# A minibinder against a Bifidobacterium NUDIX protein

The target is a NUDIX domain-containing protein from Bifidobacterium. The site lies mainly on the helices and loops near its C-terminus, bordered by a strand, and mixes hydrophobic patches with charged side chains, many of them acidic.

Target sequence: MGESKEVDYYHGVYGYIEDPTANKLLVVKKTKGAYKGKFDLPGGGQQAGETREDTLRREIREETGADLVEGNDYFISRATTEWTDDDQNPRTLVHTFEIARAVVGAADESVTSSDTDGCCYMAKIAMNPRNASPLVLEALGHFDAVDPDIAEKDA

Starting binder, 91 residues: MSLFEEIKEIFKEFIDNKDKMEDLLLMVEDLKKIDKNKDKDKDKDKDEYYSKSYYKFKRREIYKELKKLYKKHKDPRIKKVMKRLRNLKRF

Predicted complex (target, then binder):
């Protein structure tokens, strides 16, 4: 089967949002696309005229109800995901994403959007490739990557 | 017993919260799969995403939990596996 398949390119801006203990992340449940059924970071594509902080603020509000207080420490990464759409066509998503460490106000777990249904603070240790998007996993590795040598010094 | 099995036995012995223990055991199994690794080419299978970042995250979270347990219980088995885990190479 060496035939052409659809390759979609998407770029978005997303928030890595911890609860006060830093043990949980605010995540959204995806209802469509390559990550359907998985938890993802709140965020999405930039609209005309937006800065990336504008995008982050708008998307977080739309998907979680929370107001962005600040976003910083952006990093850019990419994941390629092969998936099968609802019509059984094979597709490839090349997803470029900018992720910021973000602080927000209160979230409303009942909020839905066109491609998400609910949000919650979910334990970082409960996330895995089976239940979370590549964005969550990349962000956990990037922001939560404490150098083991630093941790050893506390012994 | 392998490093990963020793870590799982420590978590089973010392972690009181069952849901947390079970999450950590699964993290150890995922780390074990990646570490076995002649499987870069195998993939594909389970449609699972994984990366060096995610591997680092799992190793660090397991290490942090072991450190908490060592501070509380002072069991030398815990310190021994912490050293072995820190030195584990995956790239």
């Amino acid at each position: 089967m060496g035939e052409s398949k659809e390759v979609d390119y998407y770029h978005g801006v997303y928030g890595y949002i911890e609860d006060p203990t830093a043990n949980k992340l605010l995540v959204v449940k995806k209802t469509k696309g390559a990550y359907k059924g998985k938890f993802d970071l709140p965020g999405g594509g930039q609209q005309a005229g937006e800065t990336r902080e504008d995008t982050l603020r708008r998307e977080i509000r739309e998907e979680t109800g929370a107001d962005l207080v600040e976003g910083n420490d952006y990093f850019i990464s990419r994941a390629t995901t092969e998936w099968t759409d609802d019509d059984q066509n094979p597709r490839t998503l090349v997803h470029t994403f900018e992720i910021a460490r973000a602080v927000v106000g209160a979230a409303d777990e009942s909020v839905t959007s066109s491609d998400t249904d609910g949000c919650c603070y979910m334990a970082k240790i409960a996330m895995n490739p089976r239940n979370a998007s590549p964005l969550v996993l990349e962000a956990l590795g990037h922001f939560d990557a404490v150098d083991p040598d630093i941790a050893e010094k506390d012994a | 017993m392998s490093l990963f099995e020793e870590i799982k036995e420590i978590f089973k012995e010392f972690i009181d919260n069952k849901d947390k223990m079970e999450d950590l055991l699964l993290m150890v199994e995922d780390l074990k799969k990646i570490d076995k690794n002649k499987d870069k080419d195998k993939d594909k299978d389970k449609d699972e995403y994984y990366s060096k970042s995610y591997y680092k995250f799992k190793r660090r979270e397991i290490y942090k939990e072991l450190k908490k347990l060592y501070k509380k219980h002072k069991d030398p088995r815990i310190k021994k596996v912490m050293k072995r885990l820190r030195n584990l190479k995956r790239f």

All structures and outcomes here are model predictions, and none comes from an experiment. Each variant is built on and compared with the working design, meaning the best one so far. Mutations are always in the binder, and target residues are marked as such.

## Helix 2 and the edges of the site

The first variant combines p.Met27Leu, p.Arg60Ile and p.Arg86Tyr. Met27 in helix 2 rests on target Ile125, Arg60 in helix 3 grazes target Gly141 and Asp144 to Asp147, and Arg86 in helix 4 just reaches target Asp149. The modelled interface deteriorates sharply, leaving no reliable placement for the binder. Removing two positive charges beside an acidic stretch may contribute, but the mutations cannot be separated.

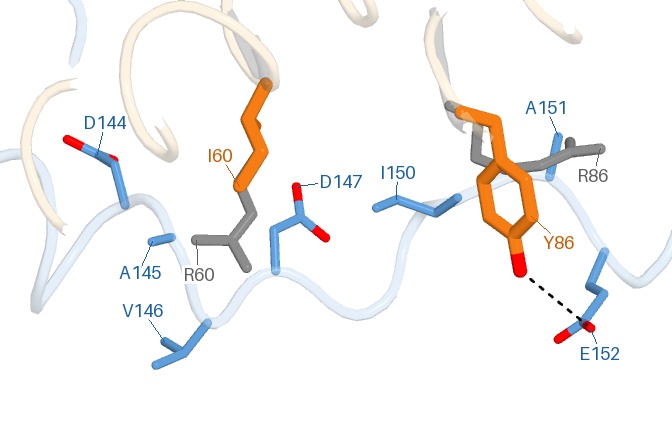
Binder p.Arg60Ile and p.Arg86Tyr, with old side chains in gray and new ones in orange, near target Asp144 to Asp147 and Ile150 to Glu152 in blue. These views use one predicted model apiece and draw its polar contacts as dashes; the discussion ignores those that don't recur across predictions.

Also in helix 2, p.Asp30Tyr replaces an aspartate that forms a salt bridge with target Arg130. It is predicted to weaken binding. The tyrosine lies against target Asn128 and Pro129, and binder Lys58 gains a hydrogen bond to the backbone of target Met127. These gains apparently do not repay the lost charge pair.

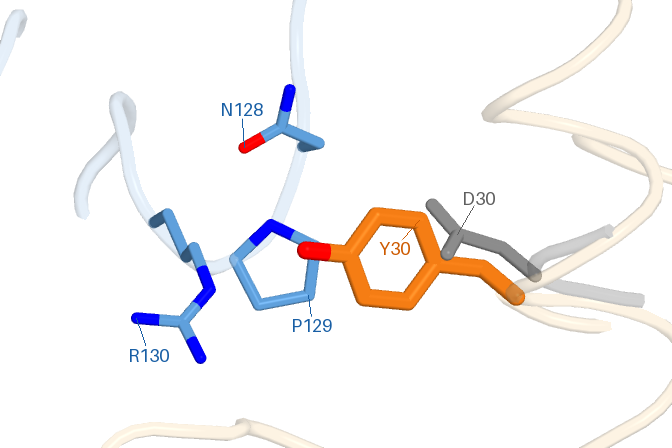
Binder p.Asp30Tyr beside target Asn128, Pro129 and Arg130.

## The loop and helix 3 around target Glu138

The pair p.Glu48Asp and p.Ser53Val alters two polar contacts. Glu48, in the loop before helix 3, forms a salt bridge with target Arg130, while Ser53 in that helix donates a hydrogen bond to target Glu138 and sits against target Gly141. The pair is predicted to be very harmful, and the binder's position becomes uncertain. The shorter aspartate may reach its partner less easily, and valine has no hydroxyl to offer; either could matter.

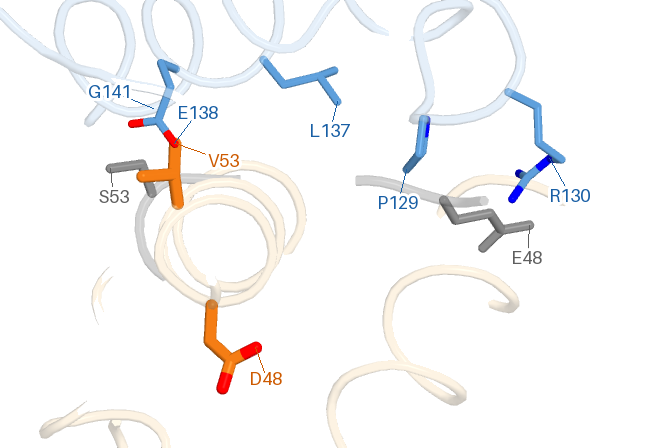
Binder p.Ser53Val and p.Glu48Asp, laid onto the earlier design's pose, near target Arg130, Glu138 and Gly141.

Next, p.Leu24Trp enlarges a helix 2 residue touching target Ile125, and p.Ser53His puts a ring in place of the serine at target Glu138. Predicted binding weakens greatly. No dependable complex emerges, so there are no contacts to show which larger side chain is responsible.

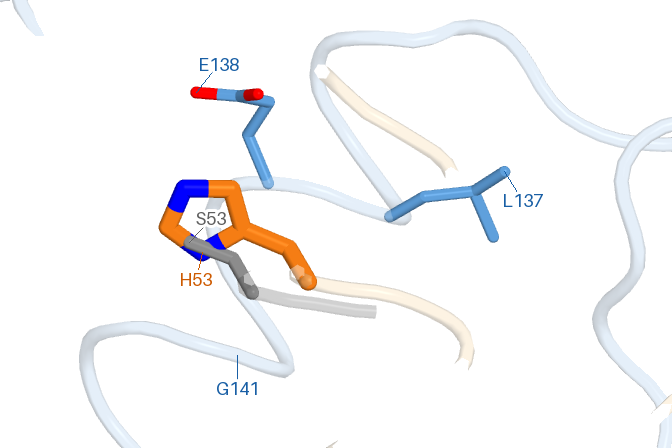
Binder p.Ser53His beside target Leu137, Glu138 and Gly141.

Another variant joins p.Tyr54Val with p.Arg86Lys. Tyr54 in helix 3 covers target Asn128, Pro129 and Leu137, whereas Arg86 only brushes target Asp149. The modelled interface deteriorates severely, and the binder has no well-defined seat. One mutation removes aromatic surface and the other keeps a positive charge, but this pair alone cannot assign blame.

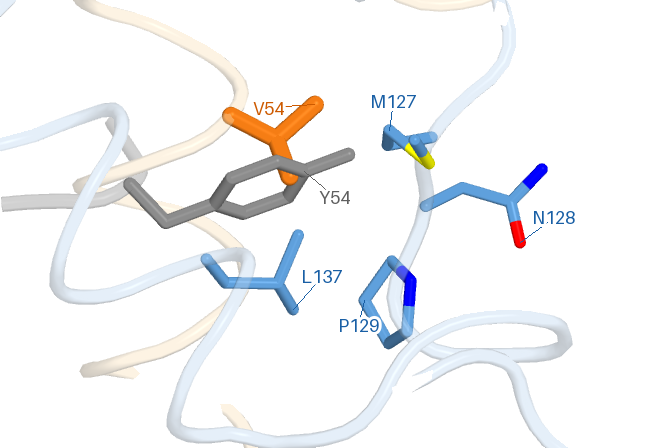
Binder p.Tyr54Val beside target Met127, Asn128, Pro129 and Leu137.

The mutations p.Leu26Phe, p.Tyr49Arg and p.Arg60Tyr come together. Tyr49 in the loop lies on target Ala79, Pro134 and Glu138, hydrogen bonding to the last. Leu26 in helix 2 skims target Asn128 and Arg130, and Arg60 skims the target loop around Asp144. The combination is predicted to be very harmful and yields no trustworthy pose. Losing the packing of the Tyr49 ring is one plausible cause.

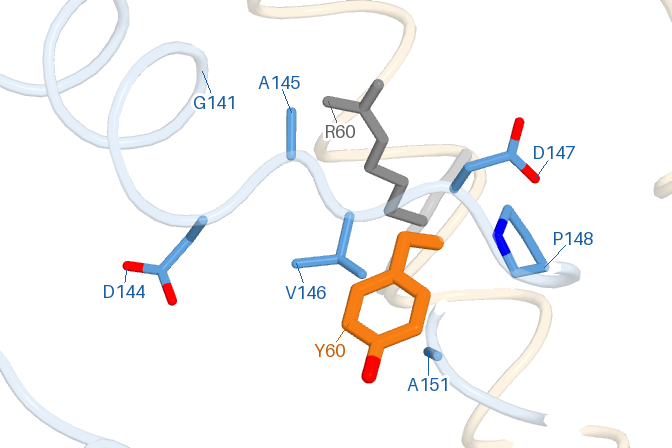
Binder p.Arg60Tyr near target Gly141 and Asp144 to Pro148.

With p.Asp47Glu and p.Ser53Arg, the changes fall on a loop aspartate with no steady target contact and on the serine facing target Glu138 and Gly141. The modelled interface improves, and both mutations enter the working design. Arg53 forms a salt bridge with target Glu138, keeps the contact with target Gly141 and extends to target Phe75 and His142. Glu47 still has no steady partner, so the long, charged arginine is the likelier source of the gain, although it is not tested alone here.

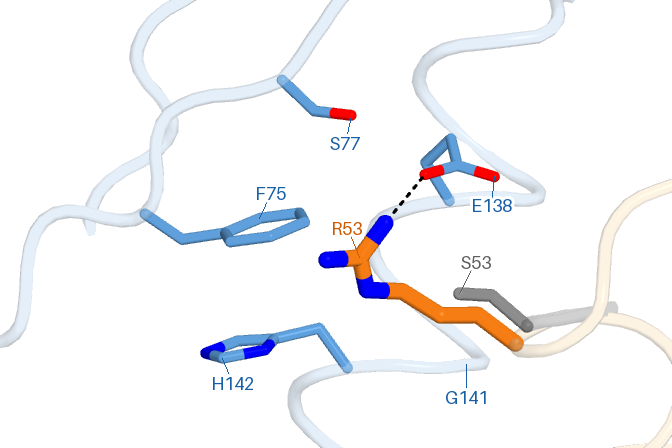
Binder p.Ser53Arg with target Phe75, Ser77, Glu138, Gly141 and His142.

The following variant carries p.Asp23Lys, p.Arg53Val and p.Tyr63Trp. Asp23 in helix 2 touches target Ile125 and Ala126, Arg53 pairs with target Glu138, and Tyr63 in helix 3 has no consistent partner. Together they are predicted to weaken binding greatly, with no convincing arrangement of the chains. Valine can supply neither the reach nor the charge of arginine, which may be part of the reason.

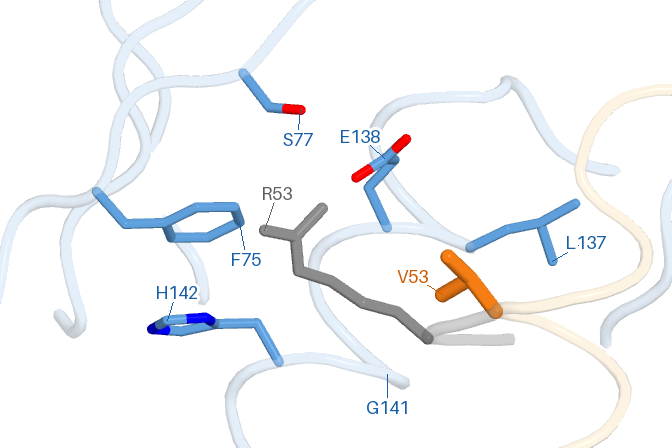
Binder p.Arg53Val with target Phe75, Glu138, Gly141 and His142.

Now p.Tyr54Val is made alone, at a point where the tyrosine contacts target Pro129 and Leu137. It is predicted to be helpful and is carried forward. Val54 touches only target Leu137, while binder Tyr49 picks up a contact with target Ala79, so the smaller residue may let the neighbouring loop settle. The earlier variant with this valine had Ser53 and also carried p.Arg86Lys, suggesting that its effect depends on the surrounding sequence.

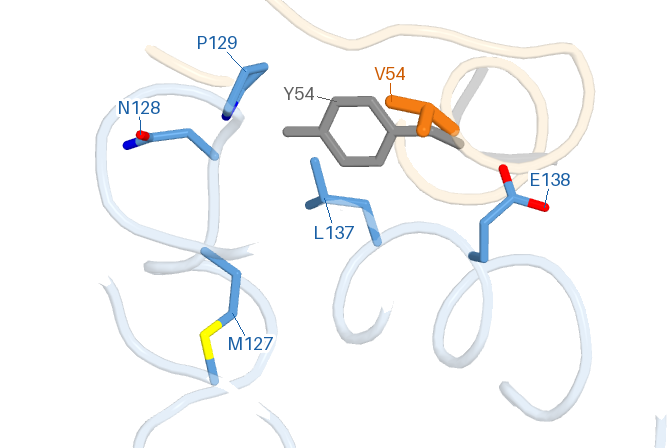
Binder p.Tyr54Val near target Pro129, Leu137 and Glu138.

## Along helix 3

In p.Phe57Tyr, a hydroxyl is added to a ring seated against target Lys124, Leu140 and Asp144. The modelled interface deteriorates sharply, and the binder can no longer be placed with confidence. A partly buried hydroxyl needs a hydrogen-bonding partner, and it may lack one in this particular design.

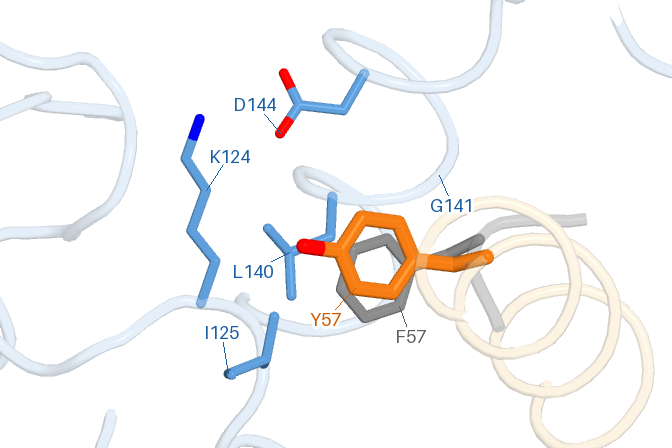
Binder p.Phe57Tyr among target Lys124, Ile125, Leu140, Gly141 and Asp144.

The next set is p.Leu26Ile, p.Arg53Tyr and p.Tyr63His. Leu26 lightly touches target Asn128 and Arg130, Arg53 bridges to target Glu138, and Tyr63 by now rests on target Asp147, Asp149 and Ile150. The set is predicted to be very harmful, giving no reliable complex. Loss of the Arg53 salt bridge is a reasonable suspect, though altered packing at position 63 could also count.

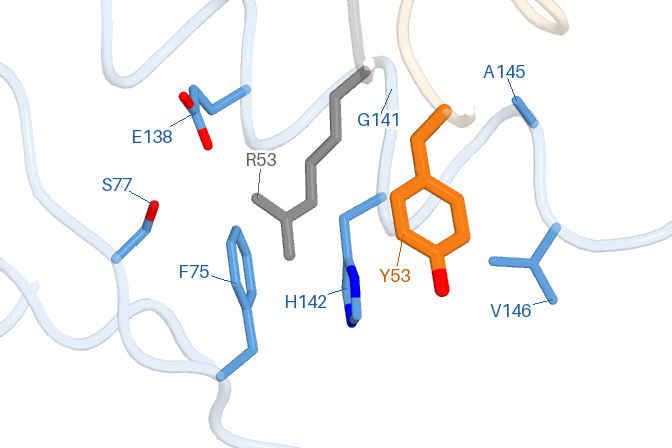
Binder p.Arg53Tyr near target Phe75, Glu138, Gly141 and His142.

The single mutation p.Phe57Val exchanges the ring on target Lys124, Leu140 and Asp144 for a short, branched side chain. It is predicted to weaken binding greatly, and no clear pose remains. Valine is hydrophobic too, but probably too small to span this patch.

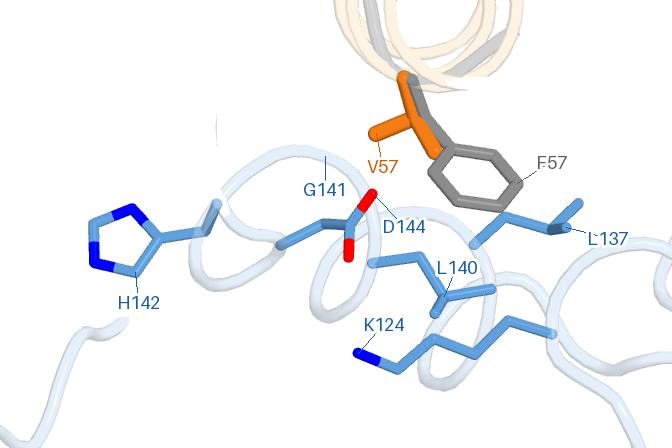
Binder p.Phe57Val, laid onto the earlier design's pose, near target Lys124, Leu140 and Asp144.

Further along helix 3, p.Arg59Lys changes a residue that leans on target Ile150 and forms a salt bridge with target Glu152. The modelled interface deteriorates greatly. Lys59 makes no lasting contact, binder Tyr63 leaves target Asp149, and binder Lys64 and Lys67 lose their salt bridges to target Asp144 and Asp147, respectively. Binder Arg60 does gain packing and a backbone hydrogen bond at target Asp144. Since the charge is unchanged, arginine's length and broad guanidinium group seem to help hold this region together.

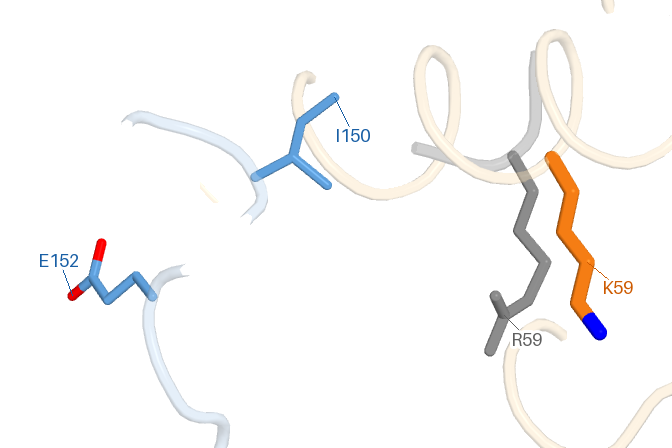
Binder p.Arg59Lys beside target Ile150 and Glu152.

## The binder loop and helix 4

One variant brings together p.Glu48Phe, p.Tyr49Ser and p.Phe57Tyr. Glu48 touches target Pro129 and pairs with target Arg130, Tyr49 covers target Ala79, Pro134, Leu137 and Glu138, and Phe57 occupies the patch around target Leu140. The result is predicted to be very harmful, with the binding pose unresolved. The mutation at position 57 is already damaging alone in this working design, and removing the Tyr49 ring may add to that.

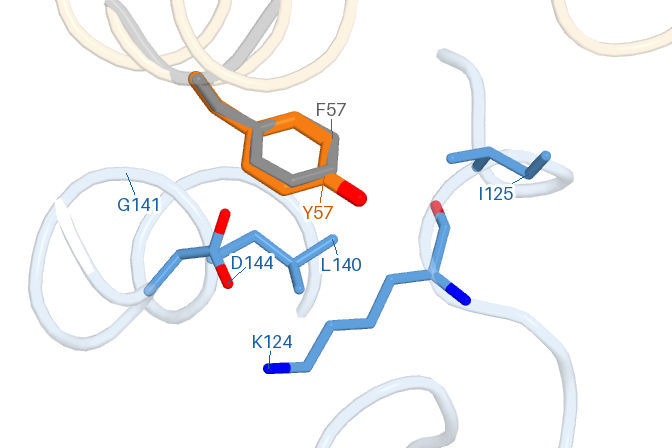
Binder p.Phe57Tyr, laid onto the earlier design's pose, with target Lys124, Leu140 and Asp144.

Then p.Glu48Phe appears with p.Arg86Lys and p.Lys89Arg. Glu48 contacts target Pro129 and Arg130, Arg86 now lies on target Ile150, and Lys89 in the binder's tail has no stable contact. This variant is predicted to strengthen binding, and all three mutations join the working design. Phe48 stays on target Pro129 without the salt bridge, Lys86 hydrogen bonds to the backbone of target Asp149, and Arg89 remains unengaged. Binder Lys64 loses its bridge to target Asp144. An aromatic ring against proline and the new hydrogen bond may outweigh the lost charge pairs, but no single mutation can take the credit.

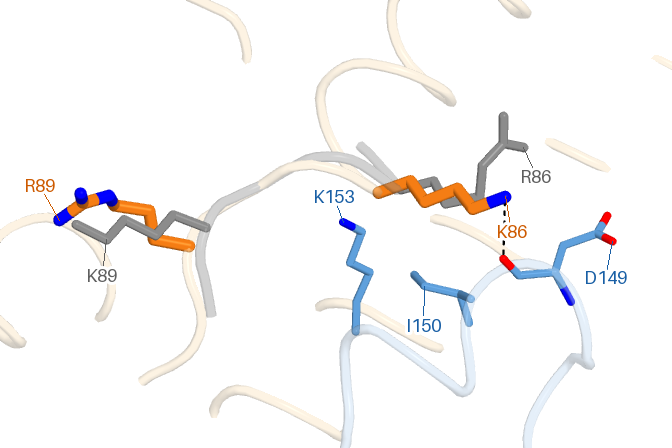
Binder p.Arg86Lys and p.Lys89Arg near target Asp149, Ile150 and Lys153.

## Helix 3 and the target's acidic residues

The mutation p.Phe57Tyr is next paired with p.Glu61Gln. Phe57 contacts target Lys124, Leu140 and Asp144, while Glu61 touches target Ile125 and sits near the like charge of target Asp144. The pair is predicted to be harmless but brings no clear gain, so the working design stays as it is. Tyr57 lies on target Leu140, Gly141 and Asp144, and Gln61 keeps target Ile125. Binder Lys20 and Arg90 gain contacts with target Ile125 and Glu152, respectively. Relieving the repulsion may offset the hydroxyl's cost, although the working design has also changed since tyrosine was tried alone.

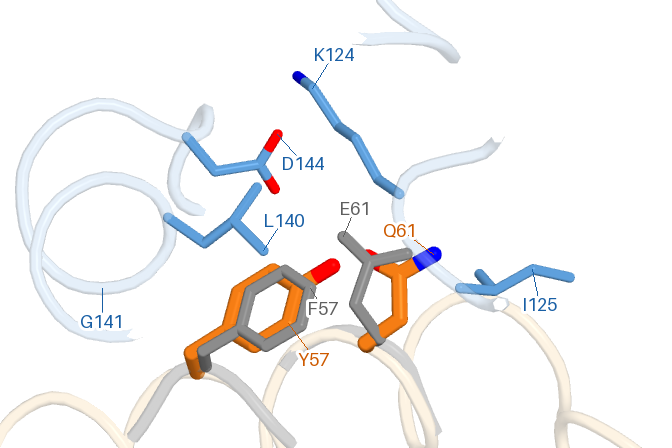
Binder p.Phe57Tyr and p.Glu61Gln with target Lys124, Ile125, Leu140, Gly141 and Asp144.

In the variant with p.Leu26Asn and p.Lys67Glu, the old leucine grazes target Asn128 and Arg130, and the old lysine forms salt bridges with target Asp147 and Asp149. The modelled interface deteriorates. Asn26 only brushes target Arg130, Glu67 finds no steady partner, and binder Arg60 loses a hydrogen bond to the backbone of target Gly141. Reversing a charge beside two aspartates is the more likely cause.

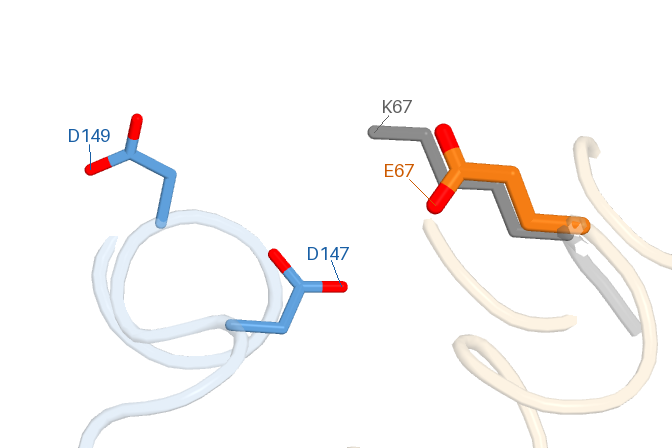
Binder p.Lys67Glu beside target Asp147 and Asp149.

The mutation p.Arg53Ser restores the starting residue where arginine spans target Phe75, Glu138, Gly141 and His142. It is predicted to weaken binding greatly, leaving the binder without a dependable position. This isolates the contribution of Arg53: serine supports a pose in the starting sequence, but the working design appears to rely on arginine's salt bridge and wider packing.

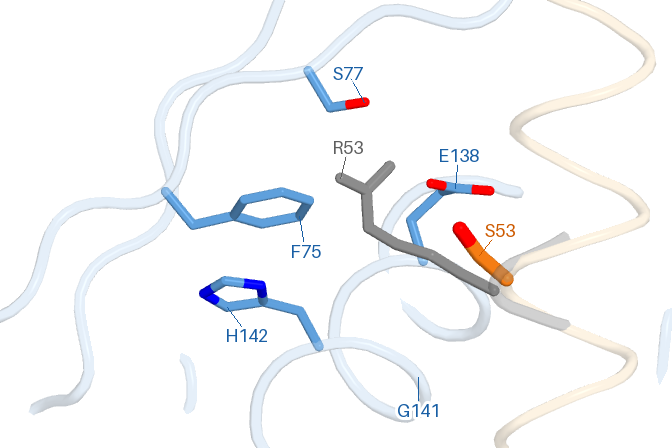
Binder p.Arg53Ser, laid onto the earlier design's pose, near target Phe75, Glu138, Gly141 and His142.

## The whole interface

The best design carries p.Asp47Glu, p.Glu48Phe, p.Ser53Arg, p.Tyr54Val, p.Arg86Lys and p.Lys89Arg. Its modelled interface improves greatly on the starting one and is predicted with confidence.

Final binder: MSLFEEIKEIFKEFIDNKDKMEDLLLMVEDLKKIDKNKDKDKDKDKEFYYSKRVYKFKRREIYKELKKLYKKHKDPRIKKVMKRLKNLRRF

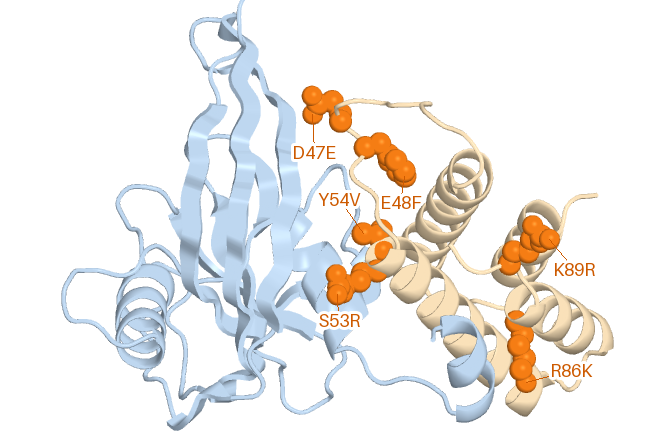
The final complex, with the target in pale blue, the binder in pale orange and side chains that differ from the start as orange spheres.

The predictions favor a binder whose helix 3 combines hydrophobic packing with positive charges facing the target's acids. Single mutations give the clearest support to Arg53 at target Glu138, Arg59 near target Ile150, a compact Val54 on target Leu137 and the Phe57 ring on target Leu140. Target Arg130 calls for the opposite charge, supplied by binder Asp30.

Contacts and combined mutations give less direct support to aromatic Phe48 and Tyr49 on target Pro129 and Pro134, Lys67 between target Asp147 and Asp149, and Arg60 and Lys86 as hydrogen-bond donors to the target backbone. Binder Asp23, Leu24 and Met27 cover target Ile125.

The predictions disfavor shrinking binder positions 53 or 57, exchanging Arg59 for lysine, trading Asp30 for tyrosine and, probably, placing an acid at position 67. Tyrosine at 57 is tolerated only in the variant that also has Gln61, and valine at 54 fares differently in different sequences, so both are best judged in the design that will carry them.